Reading the interface of a minibinder against a Bursaphelenchus CARD protein

The target is a CARD domain-containing protein from Bursaphelenchus, of which this sequence may be one domain: MNITEHSAEIPLNPSRQQLEHEKSLNMERVRKQLTDVNIRDLVPTLVARQVLRTYEMSTVYSKTDPDGQLDKLIELLRTRNHWLGPLIDALIRSGQTTVAENLLRHTQSEM

The starting design is a 73-residue minibinder: SEEEEEDERAARALLRPFVNILRRDLRSQLEELDGGGGEAVVERLFREFRDAVKRMRRHLMDKLRRRRRRRRQ

Predicted complex (target, then binder):
């Protein structure tokens, strides 16, 4: 009966609800970091990197305001297995390098 | 120089997690192809990986060099 390998300070088995909450917070933080980014500048790279399909690009562009475009992008990213690297690269290519670095540091610690 | 080595070490510290993310993404993309993409598609994926790393490294090094130059003025 040893507890030497498990700290009492750290939960051994986080609940499913806690993990889902942490995932939701992570995407909310990503959204906040993108608030001032022109989402239209990111989409072509995401399509080229096969994160988004062409018809999904159209659904993002169909939103008439920046917040709507961002909300749609976040919705689509939630359904992908590989989006973080391409998103950061798209930010670098579009000149949003500070946002890319902040996103990398934030999501690295959360993931 | 020692200052350049420090800049390179600092850049590498941010670059390493980015490379890890890109490697995971590349693995996922290759698994989605399941051998069906052919050599040209595979080569493009590795090229995009390499180019993304180079872009981030250049950015980080340029940023660190600009900060050092301003301090010397």
């Amino acid at each position: 009966m040893n507890i030497t390998e498990h700290s009492a300070e750290i939960p051994l088995n986080p609940s499913r609800q806690q993990l889902e909450h942490e995932k939701s917070l992570n995407m909310e933080r990503v959204r906040k970091q993108l608030t001032d980014v022109n989402i239209r500048d990111l989409v072509p790279t995401l399509v080229a990197r096969q994160v988004l399909r062409t018809y999904e690009m159209s659904t993002v562009y169909s939103k008439t305001d920046p917040d709507g475009q961002l909300d749609k992008l976040i919705e689509l990213l939630r359904t992908r297995n590989h989006w973080l690297g391409p998103l950061i690269d798209a930010l670098i290519r579009s000149g949003q390098t500070t946002v890319a670095e902040n996103l990398l540091r934030h999501t690295q610690s959360e993931m | 120089s020692e200052e350049e080595e420090e800049d390179e070490r600092a850049a590498r510290a941010l670059l390493r997690p980015f490379v890890n993310i890109l490697r995971r993404d590349l693995r996922s993309q290759l698994e989605e192809l399941d051998g069906g993409g052919g050599e040209a598609v595979v080569e493009r994926l590795f090229r995009e990986f390499r180019d993304a790393v180079k872009r981030m490294r250049r950015h980080l090094m340029d940023k660190l060099r600009r900060r050092r130059r301003r301090r010397r003025q």

The site on the target is mostly helical. It combines hydrophobic residues (Leu84, Ile88, Ile92, Leu104) with charged ones (Arg49, Asp89, Arg93, Glu101, Arg105), and two binder helices lie against it. All structures and binding effects here are computed, and only experiments could confirm them.

Each mutant is made from and compared with the reference, meaning the best design so far.

Q: Ile21, in the binder's first helix, rests against the target's Leu84. What does I21S do?

A: The modelled interaction gets much weaker, and no reliable bound arrangement emerges. Serine is probably too small and polar to cover the leucine.

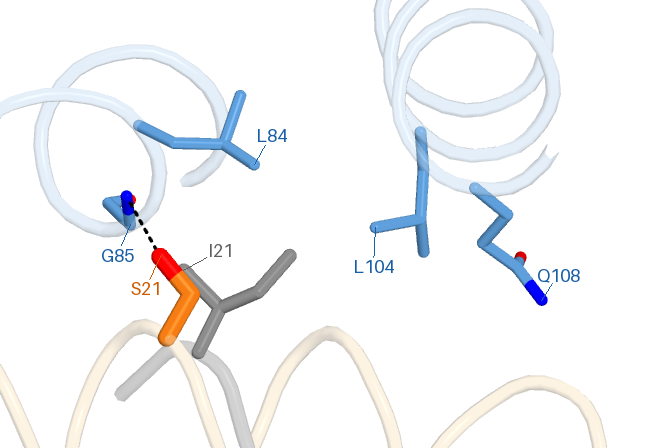
I21S, with the old side chain in gray, the new one in orange, and target residues Leu84, Gly85, Leu104 and Gln108 in blue. Here and below, any dashes link polar atoms that lie close in one sampled model; the text counts only contacts that most of the models share.

Q: One turn along, Asp25 touches the target's His82 and hydrogen-bonds to the backbone of its Gly85. How does D25P fare?

A: This mutant is a far poorer predicted binder and cannot be placed with confidence. Proline cannot reproduce that hydrogen bond and may also distort the helix.

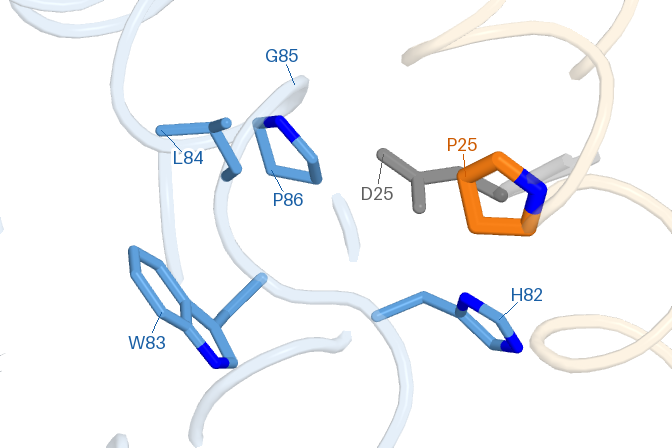
D25P beside the target stretch from His82 to Pro86.

Q: In the second helix, Ala52 lies against the target's Asp89. What follows from A52G?

A: The edit is computed to be strongly unfavorable, leaving the binder's position uncertain. Glycine removes the contacting methyl group and tends to loosen helices, and either could matter.

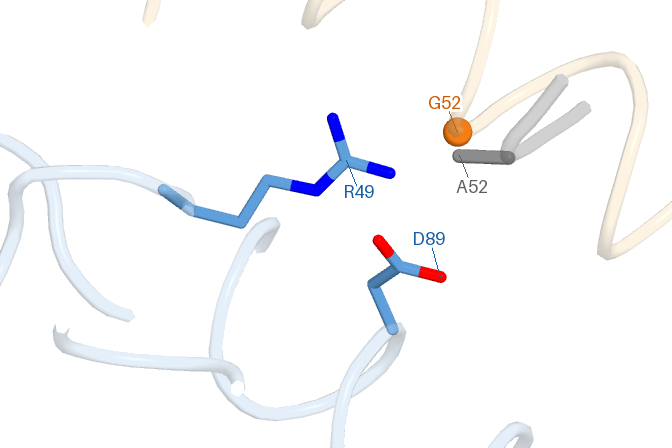
A52G with target residues Arg49 and Asp89.

Q: The binder's Arg55 forms a salt bridge with the target's Asp89 while pressing against its like-charged Arg93. What happens with R55W?

A: Predicted binding falls sharply, with no dependable model of the complex. The salt bridge is given up, and the bulky ring may fit too poorly among these charged residues to offer anything in return.

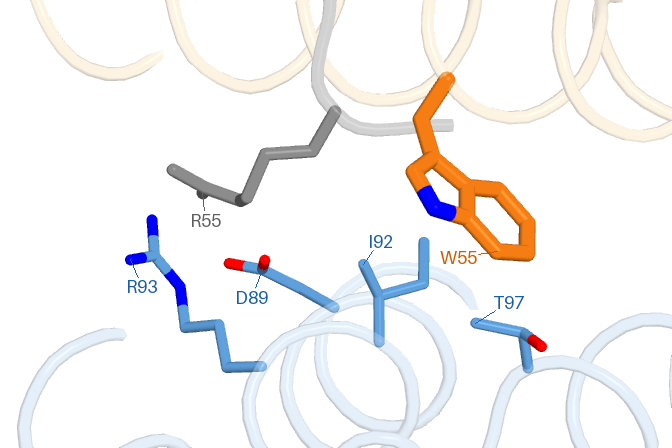
R55W among target residues Asp89, Ile92, Arg93 and Thr97.

Q: Further along the second helix, His59 touches the target's Ile92, Thr97 and Glu101, hydrogen-bonding to the glutamate. What is the effect of H59N?

A: The modelled interaction gets weaker. Asn59 keeps only the Ile92 contact, and the binder's Ala52 parts from the target's Asp89. Asparagine seems too small to span the surface that the ring covers.

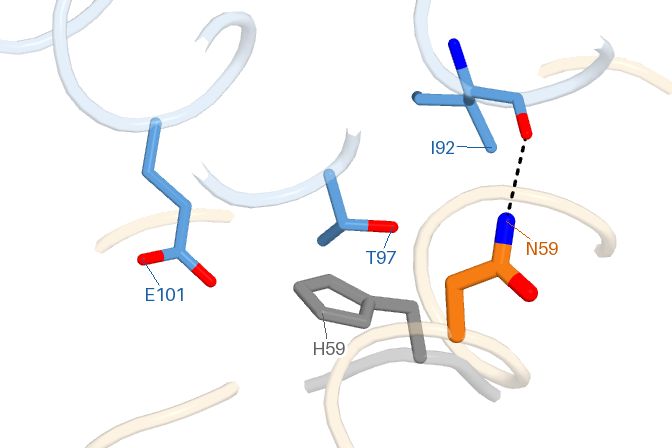
H59N facing target residues Ile92, Thr97 and Glu101.

Q: On the same helix, Met56 leans on the target's Ile92. How does M56I compare?

A: It is a poorer predicted binder. Ile56 only grazes the target's Ile88 and Ile92, although the binder's Phe18 picks up target residues Ala100 and Glu101. A short, branched side chain probably lacks the reach needed here.

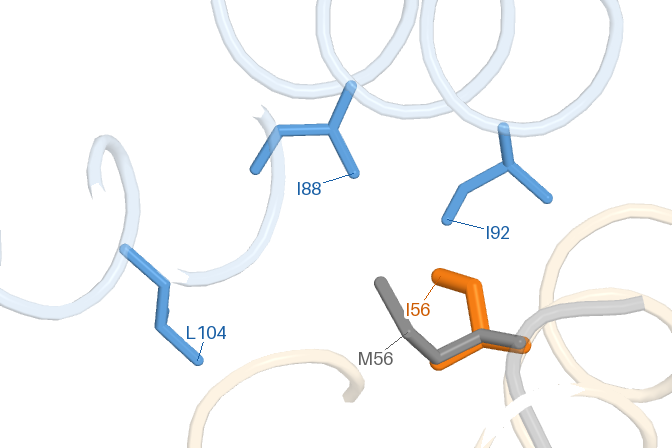
M56I near target residues Ile88, Ile92 and Leu104.

Q: Binder residues Leu22 and Ala52 touch the target's Gly85 and Asp89 respectively, while Glu48 and Arg55 form salt bridges to its Arg49 and Asp89. What comes of combining L22T, E48W, A52N and R55K?

A: The set is computed to be very unfavorable, and its contacts cannot be read reliably. Losing the charge pair with Arg49 may contribute, but no single edit can be blamed.

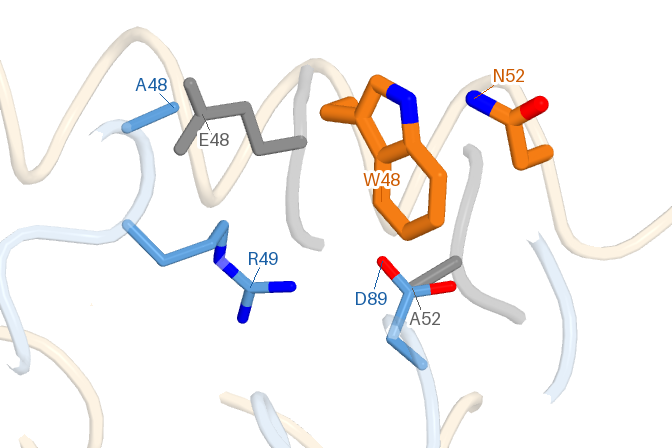
E48W and A52N, overlaid on the reference pose near target residues Ala48, Arg49 and Asp89.

Q: Lys63, late in the second helix, makes a salt bridge with the target's Glu101. What does K63E bring?

A: The modelled interaction becomes far weaker, with no convincing pose. Reversing the charge likely turns attraction to Glu101 into repulsion.

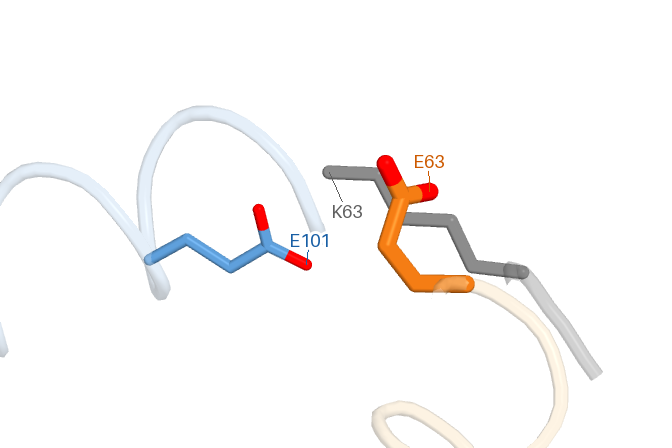
K63E opposite the target's Glu101.

Q: Back in the first helix, Pro17 sits against the target's Leu104 and Gln108. What does P17I do?

A: This mutant is a much better predicted binder and replaces the starting design as the reference. Ile17 keeps both partners, and the binder's Met56 now reaches Leu104 too. Isoleucine plausibly allows a more regular helix while offering the leucine more hydrophobic surface.

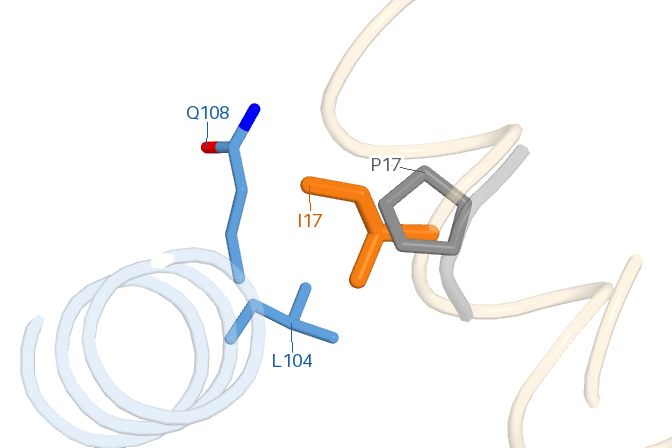
P17I with target residues Leu104 and Gln108.

Q: The binder's Phe18 lies against the target's Gly85, Ile88, Asp89 and Leu104. How does F18G turn out?

A: The edit is computed to be highly unfavorable. Gly18 merely brushes Leu104, and the binder's Met56 and His59 lose the target's Leu104 and Ile92 respectively. Binder residues Ile17 and Asp25 gain contacts with the target's Thr107 and Pro86, but these apparently cannot offset the gap left by the ring.

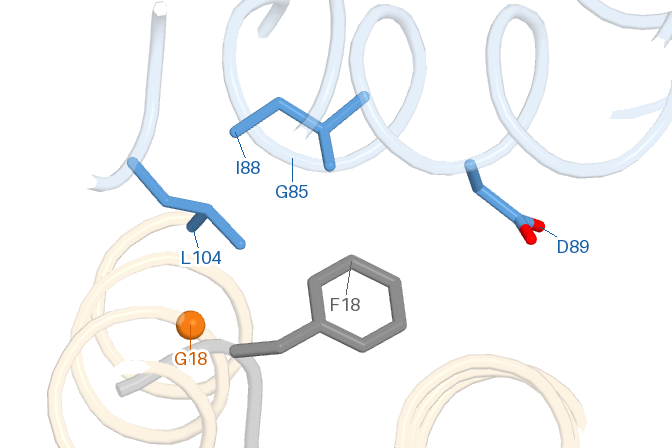
F18G amid target residues Gly85, Ile88, Asp89 and Leu104.

Q: The binder's Asp25 still meets the target's His82 and the backbone of its Gly85. What about D25G?

A: Predicted binding is much weaker, and the pose is unresolved. Both proline and glycine fare badly here, which suggests that the aspartate's contacts matter, although both are also poor helix formers.

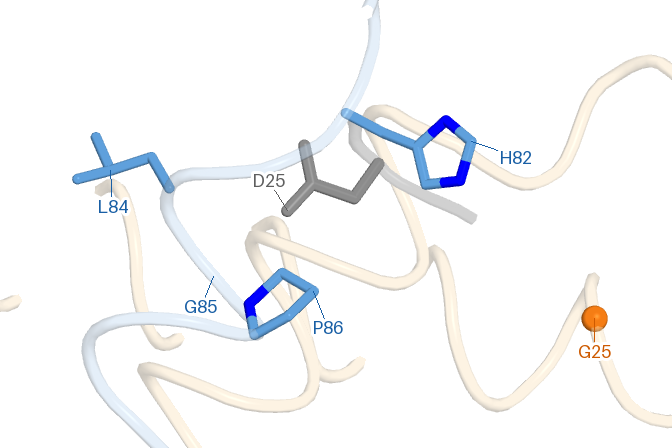
D25G, superimposed on the reference pose beside target residues His82, Leu84, Gly85 and Pro86.

Q: On the binder, Ile21 touches the target's Leu84, Glu32 and Arg44 hydrogen-bond to its Asn81 and Gln50 respectively, and Glu48 pairs with its Arg49. How do I21T, E32D, R44Q and E48Y work out together?

A: The result is a far poorer predicted binder with no trustworthy placement. A smaller polar residue at 21 and an aromatic one at 48 both echo earlier mutants, but their effects cannot be separated here.

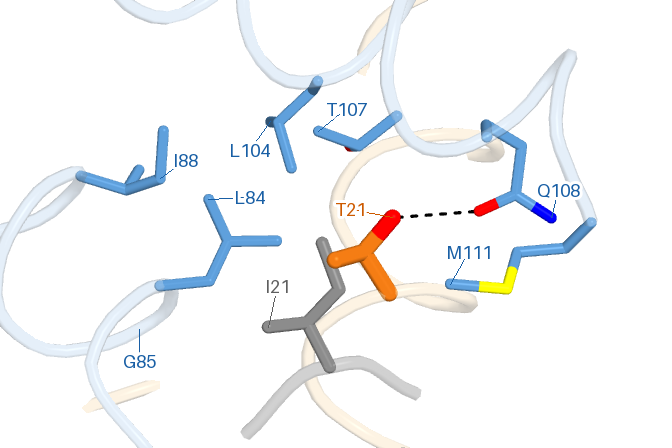
I21T with nearby target residues including Leu84, Ile88, Leu104 and Thr107.

Q: The binder's Ile17 contacts the target's Leu104 and Gln108, Asp25 its His82 and Gly85, Glu48 its Arg49, and Ala52 its Asp89. What happens with I17V, D25E, E48A and A52E?

A: The modelled interaction weakens greatly, and no clear complex results. Among the possible causes, Ala48 cannot form a salt bridge, and Glu52 would put a negative charge beside Asp89.

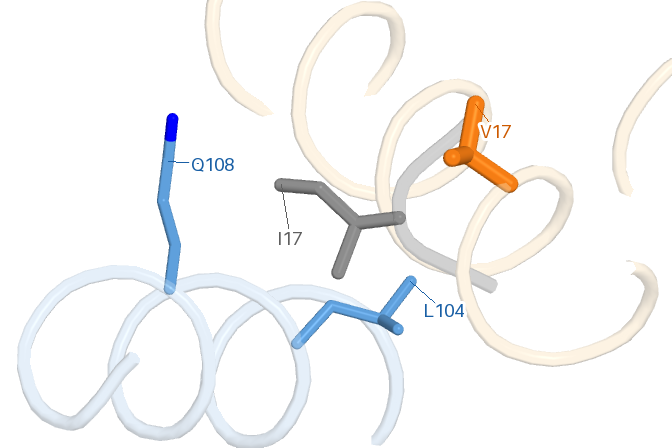
I17V, laid onto the reference pose next to target residues Leu104 and Gln108.

Q: Asp62, in the second helix, has no consistent contact with the target. What does D62R do?

A: The edit is computed to be favorable, so it joins P17I in the reference. Arg62 has no steady partner either, so contacts do not explain the gain. A longer-range electrostatic effect is one possibility.

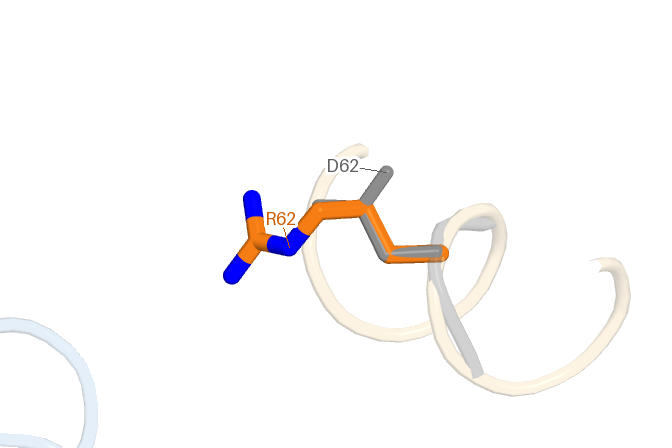
D62R, with no target residue close enough to be drawn.

Q: The binder's Ile17 touches the target's Leu104 and Gln108, Gln29 its His82, and Ala52 its Asp89, while Leu60 just reaches its Glu101. How does a mutant with I17L, Q29F, A52S and L60M fare?

A: It is a much poorer predicted binder. Leu17 keeps the same partners, Phe29 adds the target's Gln50, Ser52 hydrogen-bonds to its Arg49 and Asp89, and Met60 settles against its Glu101. The binder's Asp25 gains hydrogen bonds to the target backbone, while its His59 loses the target's Ile92. With so much gained, the contacts do not readily explain the drop.

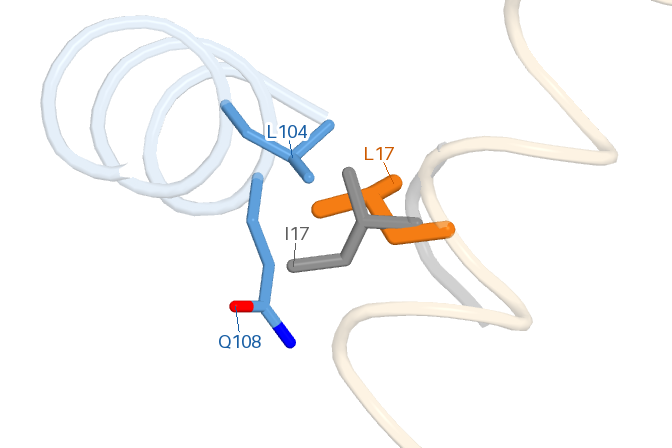
I17L alongside target residues Leu104 and Gln108.

Q: Ala10, in the first helix, has no steady target partner. In the second, Glu48 pairs with the target's Arg49, Ala52 touches its Asp89, and Arg55 bridges to Asp89 while lying near the target's Arg49 and Arg93. What follows from A10E, E48D, A52M and R55T?

A: The modelled interaction gets stronger, and all four edits enter the reference. Glu10 forms a salt bridge with the target's Arg105, and Asp48 preserves the one with Arg49. Met52 spreads over the target's Arg49, Pro86 and Asp89, while Thr55 touches its Ile92 and hydrogen-bonds to its Arg93. Added packing, a new charge pair and less repulsion may together outweigh the lost bridge to Asp89, though no edit is tested alone.

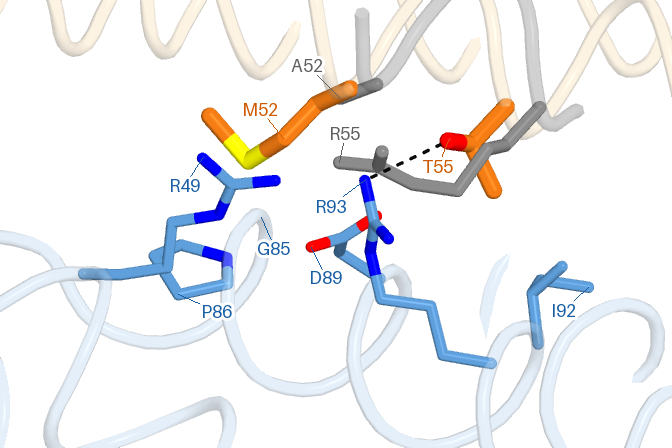
R55T and A52M with target residues including Arg49, Pro86, Asp89, Ile92 and Arg93.

Q: Asp51, in the second helix, only skims the target's Arg49 and Arg93. What is the effect of D51E?

A: Predicted binding is essentially unchanged, and the reference keeps Asp51. The longer Glu51 makes a salt bridge with Arg49, but this may add little because the binder's Asp48 already pairs with that arginine.

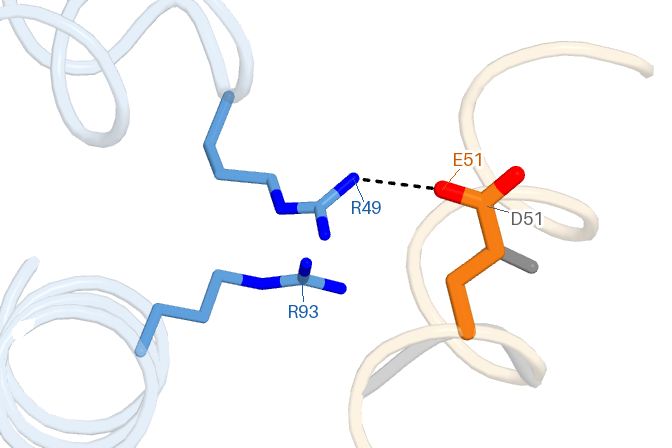
D51E near target residues Arg49 and Arg93.

The best design overall, a far better predicted binder than the start and one with a confidently modelled interface, carries A10E, P17I, E48D, A52M, R55T and D62R: SEEEEEDEREARALLRIFVNILRRDLRSQLEELDGGGGEAVVERLFRDFRDMVKTMRRHLMRKLRRRRRRRRQ

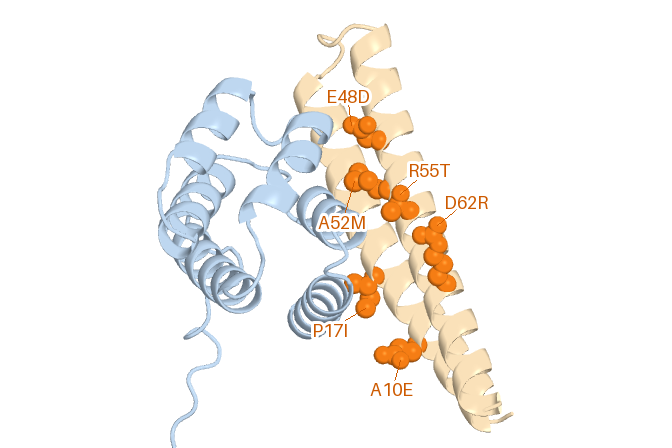
The whole final complex, with the target in pale blue, the binder in pale orange and the side chains that differ from the start as orange spheres.

For this target, the predictions favor a hydrophobic center. The binder's Ile17, Phe18 and Ile21 cover the target's Leu84, Ile88 and Leu104, and its long Met56 reaches Ile92. Around that center, they favor Asp25 beside the target's His82, and His59 and a positive Lys63 facing its Glu101.

As a group, acidic residues at binder positions 10 and 48, opposite the target's Arg105 and Arg49, are favored along with methionine at 52 and threonine at 55. Arginine at 62 also helps in the models, without a steady contact.

The predictions argue against glycine or proline at the helical interface positions tested, small polar residues at 21, shorter side chains at 56 and 59, tryptophan at 55 and a negative charge at 63. Extra contacts alone do not guarantee stronger predicted binding.